How can a small helical binder cover a surface where greasy side chains lie among charged groups and backbone that needs hydrogen bonds? Burying the former is favorable, while burying the latter without partners has a cost. This is the problem posed by a site spanning strands, loops and a helical stretch of an LEA type 2 family protein from Gammaproteobacteria. All structures and effects described here are computed, and none has been confirmed by experiment.

The target sequence is: MINSHPVEVKLESLEFVKANPFEQRFKLNINIKNSQSKKLYVRTLDYKVLLNGIEISTGEEPIWQDIPAFSTQQFDIVVSTNIWGELKPIVNSIKDTREVNYYFTGNLMTGSLLNQRISYVRHSGTLTPDQLPMKKIQRLQKLAPTLNF

The starting binder, 67 residues forming two helices, is: MKTKLEQTRDRLIAAYAVWEDAYDRYYEAKKRGASKEEMARLAKELEEAVETFSKILVELINLAINS

Folding the sequences together gives this model.
């Protein structure tokens, strides 16, 4: 087995769309990689984006796409969120720490209507001052279990 | 000399302070029954502050993604 994660979901970037006091809209640039030898039918993505443990955005987004075997497809998803109650916690977290940790987690619902499956996917990164950029830091990829919601 | 992270962090902190001031002024004026014209002006200032904060937040998250 060369790949322990046959389906991977990665947040490539965020883009600002609009913001007002009641709603913030962002565009999520998401890659879904199918490392299986069979086609993957993706129905929905339930996702969370966290910064230093603070939930920036969460949602359930329809995809309704087939991803060919051994391929990667990119999706742009415009989401609405309300971070009003989180502004102070966000600022306090970056004042109090030397690191900015992001987490992108999700559940990918796949398969036919009669044969649905849920794939849990996690990606994370850490940005620290005064250090060389470190890619593929998997500090949160310990074997600790995670709960599906 | 500050790193890109530290510069963006400082900008986010400053934008939060602007938002906090705009938030306080809007709701104080609302409580005292300020004119429709004043409330509209304060609402616009609040919207601009939230927009600025949100843009900087996106910058910060993208820095973390690309690290």

Each candidate mutates the working design, meaning the best binder so far, and is compared with it. Mutations carry forward only when the candidate improves on that design.

What does Ala64Ile do near the end of the binder's second helix? It is expected to make little difference. Alanine touches target Tyr102, and the larger isoleucine also reaches Val100 and Gly125. Meanwhile, binder Leu5 loses target Val100, Thr128 and Pro129, so the gains and losses may cancel.

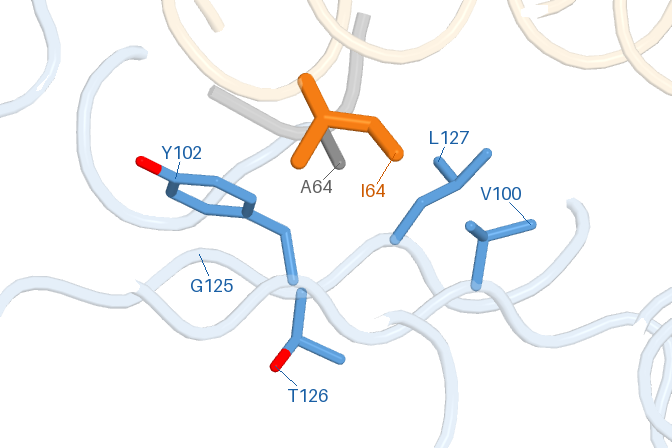
Ala64Ile near target Val100, Tyr102 and Gly125, with the old side chain gray, the new one orange and target residues blue. In every panel, a dashed line is a polar contact in that particular model; only those that persist from model to model count as bonds in the text.

How does Tyr16Val fare in the first helix? This mutation is expected to hurt. Tyrosine lies against Leu87, Lys88 and Val91 in the target's helical stretch, whereas valine finds no lasting partner. The shorter side chain probably cannot span the gap, and a few contacts elsewhere disappear too. Tyr16 stays.

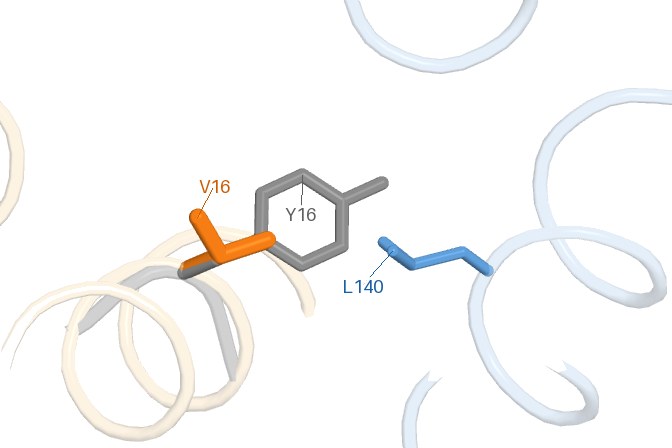
Tyr16Val, with the old binder laid onto the new pose and target Leu140 drawn.

What follows from Val58Met in the second helix? It is expected to hurt. Valine nestles among Leu14, Glu15, Phe16 and Phe26 on the target's strands, and methionine keeps all but Glu15. Both are nonpolar, so shape is the likely issue: a compact, branched side chain may fit here more readily than a long, flexible one.

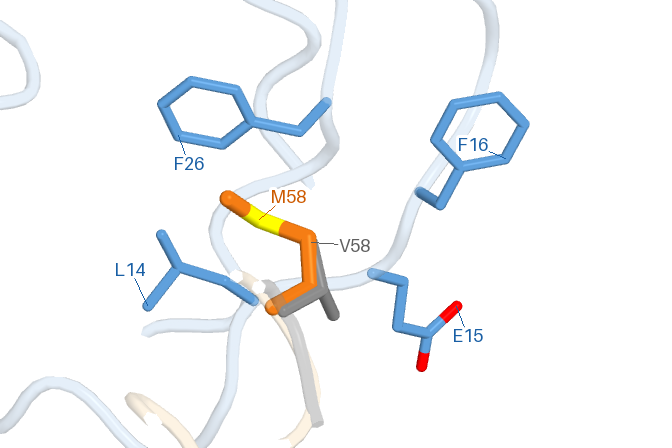
Val58Met beside target Leu14, Glu15, Phe16 and Phe26.

What happens when Leu5Tyr and Ser54Ile are made together? The pair is expected to help, and both enter the working design. In the first helix, Tyr5 keeps leucine's contacts with target Val100, Leu127 and Thr128 but drops Pro129. In the second, Ser54 meets only target Phe16, while isoleucine adds Ala19, Gln24, Phe26 and Ile83. Filling that largely nonpolar hollow is a plausible benefit, though this candidate cannot divide the credit between the mutations.

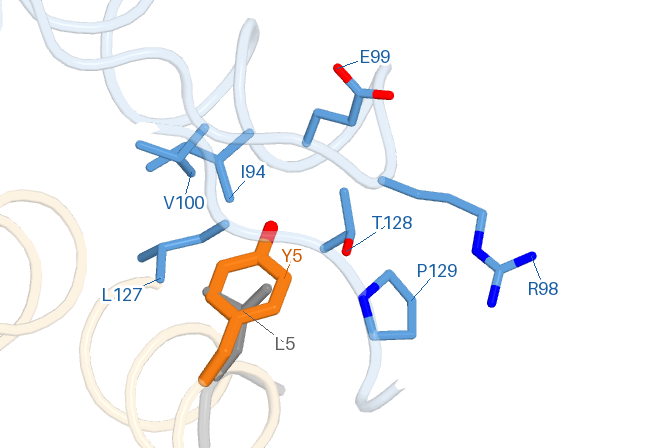
Leu5Tyr near target Val100, Leu127, Thr128 and Pro129.

How does the new working design respond to Ile54Glu? The change is expected to hurt badly. Isoleucine sits among target Phe16, Ala19, Gln24, Phe26 and Ile83, but with glutamate the binder cannot be placed reliably, leaving no new contacts to interpret. A reasonable inference is that stripping water from a carboxylate in such greasy surroundings costs too much.

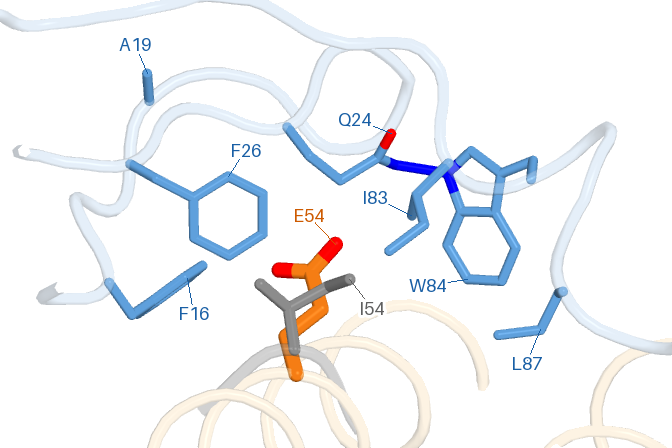
Ile54Glu with target Phe16, Ala19, Gln24, Phe26 and Ile83.

What is the effect of Thr3His in the binder's opening loop? No real change is expected. Threonine rests against target Asp130, which histidine only grazes. This contact between loops at the edge of the site seems to contribute little, and Thr3 remains.

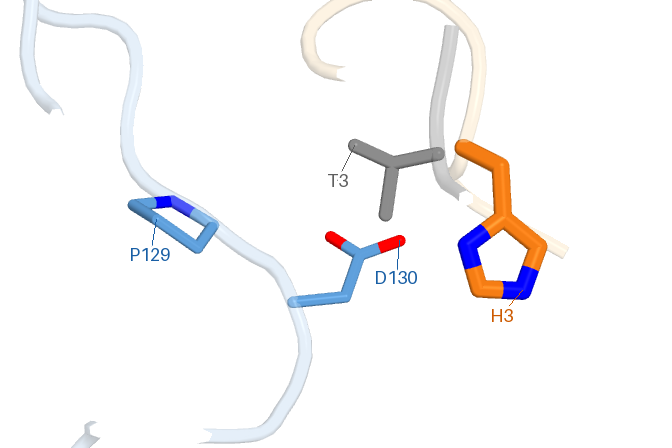
Thr3His beside target Pro129 and Asp130.

What does Tyr16Val do now that the binder carries Tyr5 and Ile54? Here it is expected to hurt severely. Of tyrosine's target partners Leu87, Lys88 and Val91, valine retains only Val91. Binder Ile54, Leu57 and Ile61 also lose target Ile83, Ile90 and Ile56, respectively, and a new salt bridge from binder Glu20 to target Lys88 does not compensate. The aromatic ring may help seat both binder helices.

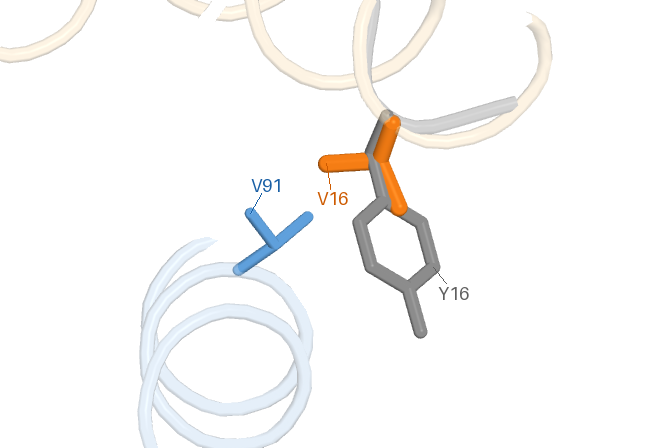
Tyr16Val near target Val91, with the old binder laid onto the new pose.

Which way does Glu47Thr move the design? It is expected to help, and it is carried forward. Glutamate, early in the second helix, only skims target Ala19 and Pro21, while threonine settles against Asn20 and Pro21, although binder Val50 loses its own contact with that proline. A short, uncharged side chain may lie against this turn more easily than a long one that prefers water.

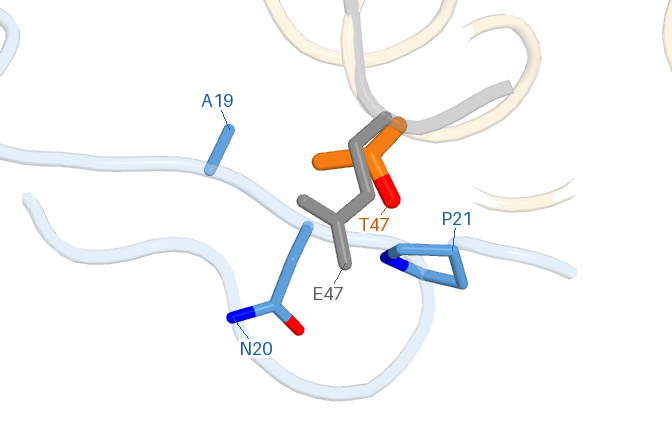
Glu47Thr beside target Ala19, Asn20 and Pro21.

What comes of combining Glu51Asn and Leu57Val in the second helix? Together they are expected to hurt a great deal. Asparagine preserves glutamate's contact with target Phe16 and adds a hydrogen bond to the backbone of Ala19. Leucine presses on target Ile90, whereas valine only brushes Ile90 and Leu51. Lost reach at position 57 could be responsible, but neither mutation is tested alone. A new hydrogen bond evidently does not guarantee a better candidate.

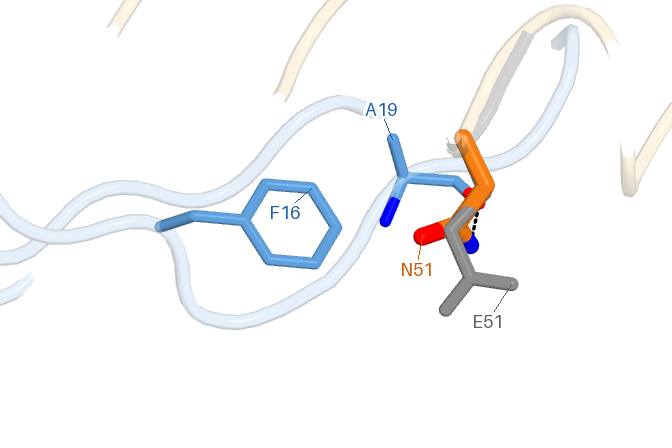
Glu51Asn beside target Phe16 and Ala19.

How does Trp19Thr in the first helix turn out? This candidate is expected to help and becomes the working design. Tryptophan contacts target Trp84 and Leu87, and threonine keeps only Trp84. Nearby, binder Leu46 and Val50 gain contact with target Pro21 as binder Thr47 gives it up. Removing the bulky ring may let this end of the binder settle more comfortably, since the contacts of position 19 alone do not explain the gain.

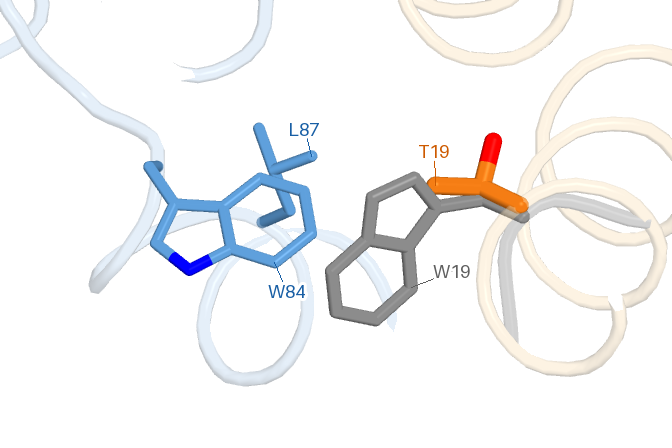
Trp19Thr beside target Trp84 and Leu87.

What does Ile61Ala change, late in the second helix? The expected effect is about neutral. Isoleucine lies against target Leu14, Leu51 and Ile56, while alanine scarcely reaches the two leucines. Binder Leu57 picks up target Leu51, which may offset some of the lost packing. The working design keeps Ile61.

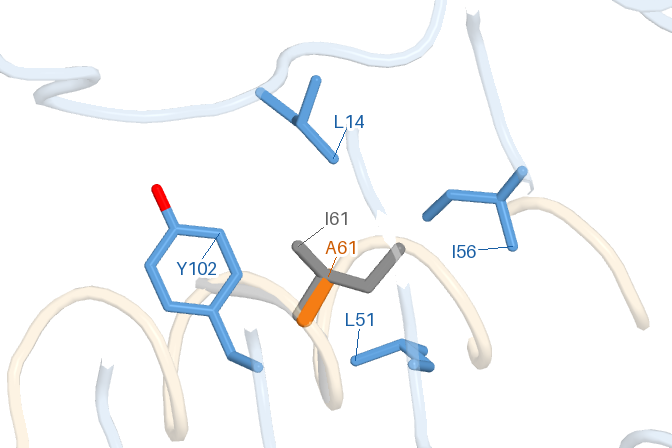
Ile61Ala near target Leu14, Leu51, Ile56 and Tyr102.

Where does Ile13Trp leave the design? It is expected neither to help nor to hurt. From the first helix, isoleucine touches target Lys95, and tryptophan adds Ile94. However, binder Ile61 loses target Ile56 and binder Ile65 loses target Glu12, so the larger ring may simply redistribute contact.

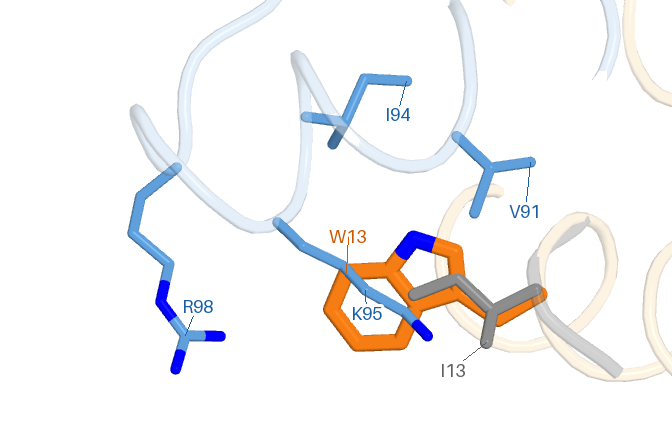
Ile13Trp near target Val91, Ile94, Lys95 and Arg98.

How does Ile61Val compare with the working design? The two are expected to perform about equally. Valine holds on to target Leu14 and Leu51 and trades Ile56 for Tyr102, while binder Ile65 loses target Glu12. As with alanine, the position seems to tolerate a smaller side chain.

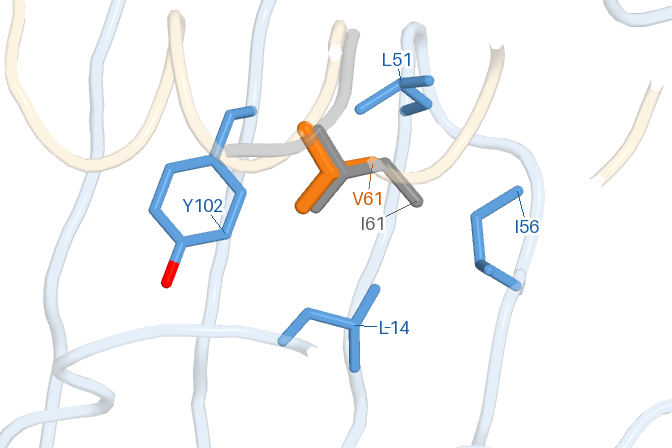
Ile61Val among target Leu14, Leu51, Ile56 and Tyr102.

What results from Glu51Ala? Little change is expected. Glutamate lies against target Phe16 and Ala19, and alanine makes only glancing contact with either. Neither the charge nor the packing of binder Glu51 appears essential. That casts more suspicion on Leu57Val in the earlier pair, though alanine cannot stand in for asparagine.

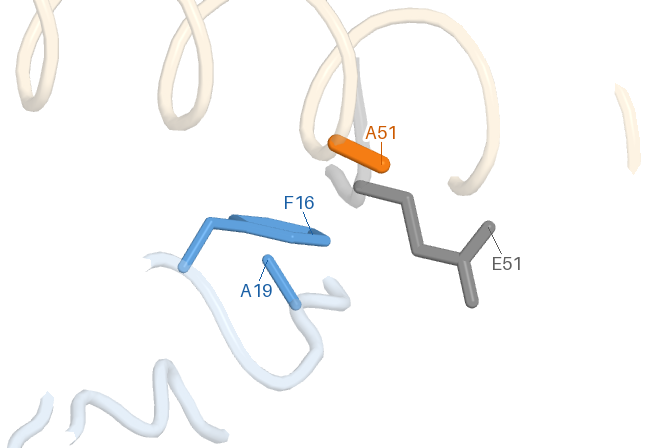
Glu51Ala beside target Phe16 and Ala19.

How does the interface take Ile61Tyr? It is expected to leave the design about where it is. Tyrosine keeps target Leu14 and Leu51, loses Ile56, adds Val49, Leu50 and Tyr102, and forms hydrogen bonds to the backbone of Leu50 and Tyr103. The extra contacts bring no evident benefit, perhaps because the hydroxyl merely exchanges bonds to water for bonds to protein. Small and large side chains alike seem acceptable here.

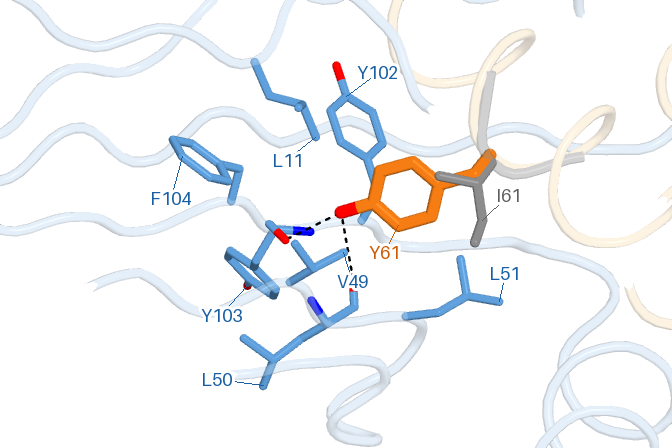
Ile61Tyr near target Val49, Leu50, Leu51, Tyr102 and Tyr103.

What is the consequence of Leu57Ser? The mutation is expected to hurt. Leucine leans on target Ile90, while serine holds no consistent contact, and binder Ile61 also slips away from target Ile56. Serine is probably too short and polar to cover this nonpolar spot, a reading that also fits the candidate containing the shortened Val57.

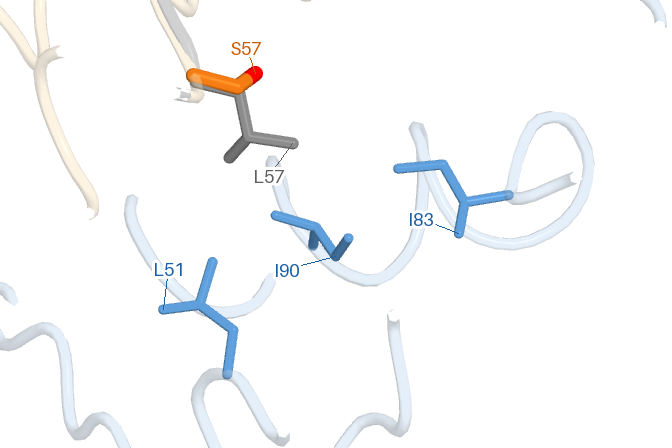
Leu57Ser near target Leu51, Ile83 and Ile90.

What do Ile54Leu and Ile61Val do as a pair? They are expected to hurt. Leu54 keeps target Phe16 and Gln24 but loses Ala19, Phe26 and Ile83, while Val61 again exchanges target Ile56 for Tyr102. Binder Val50 loses target Asn20 and Pro21, and binder Glu51 gains a hydrogen bond to the backbone of target Ala19. Because Ile61Val alone is about neutral on the same working design, Ile54Leu is the likelier cause. Leucine matches isoleucine in size, so where the side chain branches appears to matter.

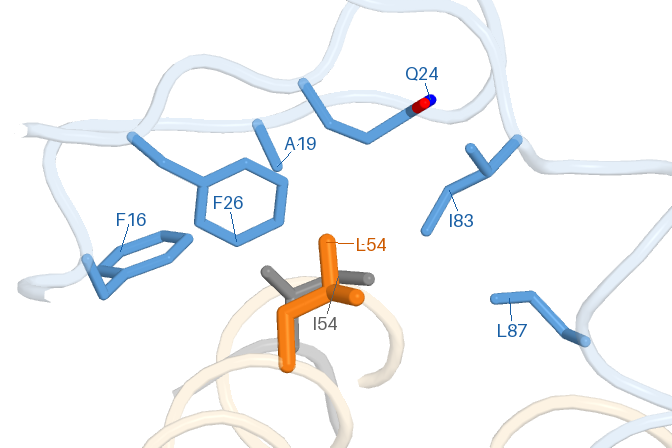
Ile54Leu among target Phe16, Ala19, Gln24, Phe26 and Ile83.

The best design overall carries Leu5Tyr, Trp19Thr, Glu47Thr and Ser54Ile. It is predicted to be far better than the starting binder, and its interface is modelled with confidence.

Its sequence is: MKTKYEQTRDRLIAAYAVTEDAYDRYYEAKKRGASKEEMARLAKELTEAVETFIKILVELINLAINS

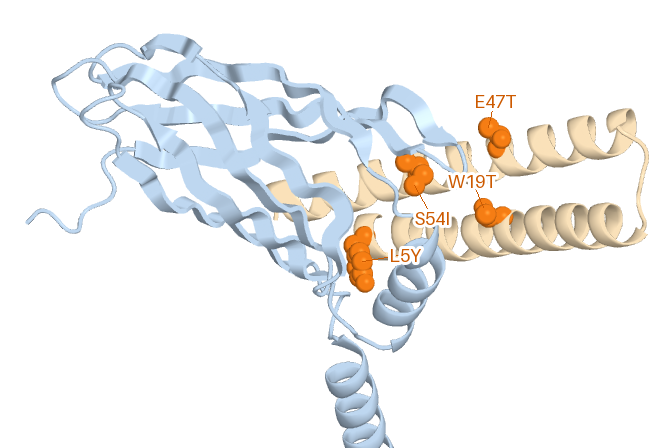
The whole final complex, with the target pale blue, the binder pale orange and side chains that differ from the start shown as orange spheres.

Against this target, the predictions favor nonpolar side chains of the right shape along the middle of the binder's second helix. They call for isoleucine at position 54 against target Phe16, Phe26 and Ile83, leucine at 57 to reach target Ile90, and compact valine at 58 on the target's strands. From the first helix, they favor a large ring at 16, here tyrosine, lying across target Leu87, Lys88 and Val91. Near target Trp84 and Pro21, modest side chains do better, with threonine preferred to tryptophan at binder position 19 and to glutamate at 47.

Tyrosine at binder position 5 is compatible with this arrangement, though its own contribution is unknown, and positions 3, 13, 51, 61 and 64 accept the alternatives tried without gain, even where contacts multiply. The changes the predictions advise against are a negative charge or altered branching at 54, a shortened side chain at 16 or 57, and a long, flexible one at 58.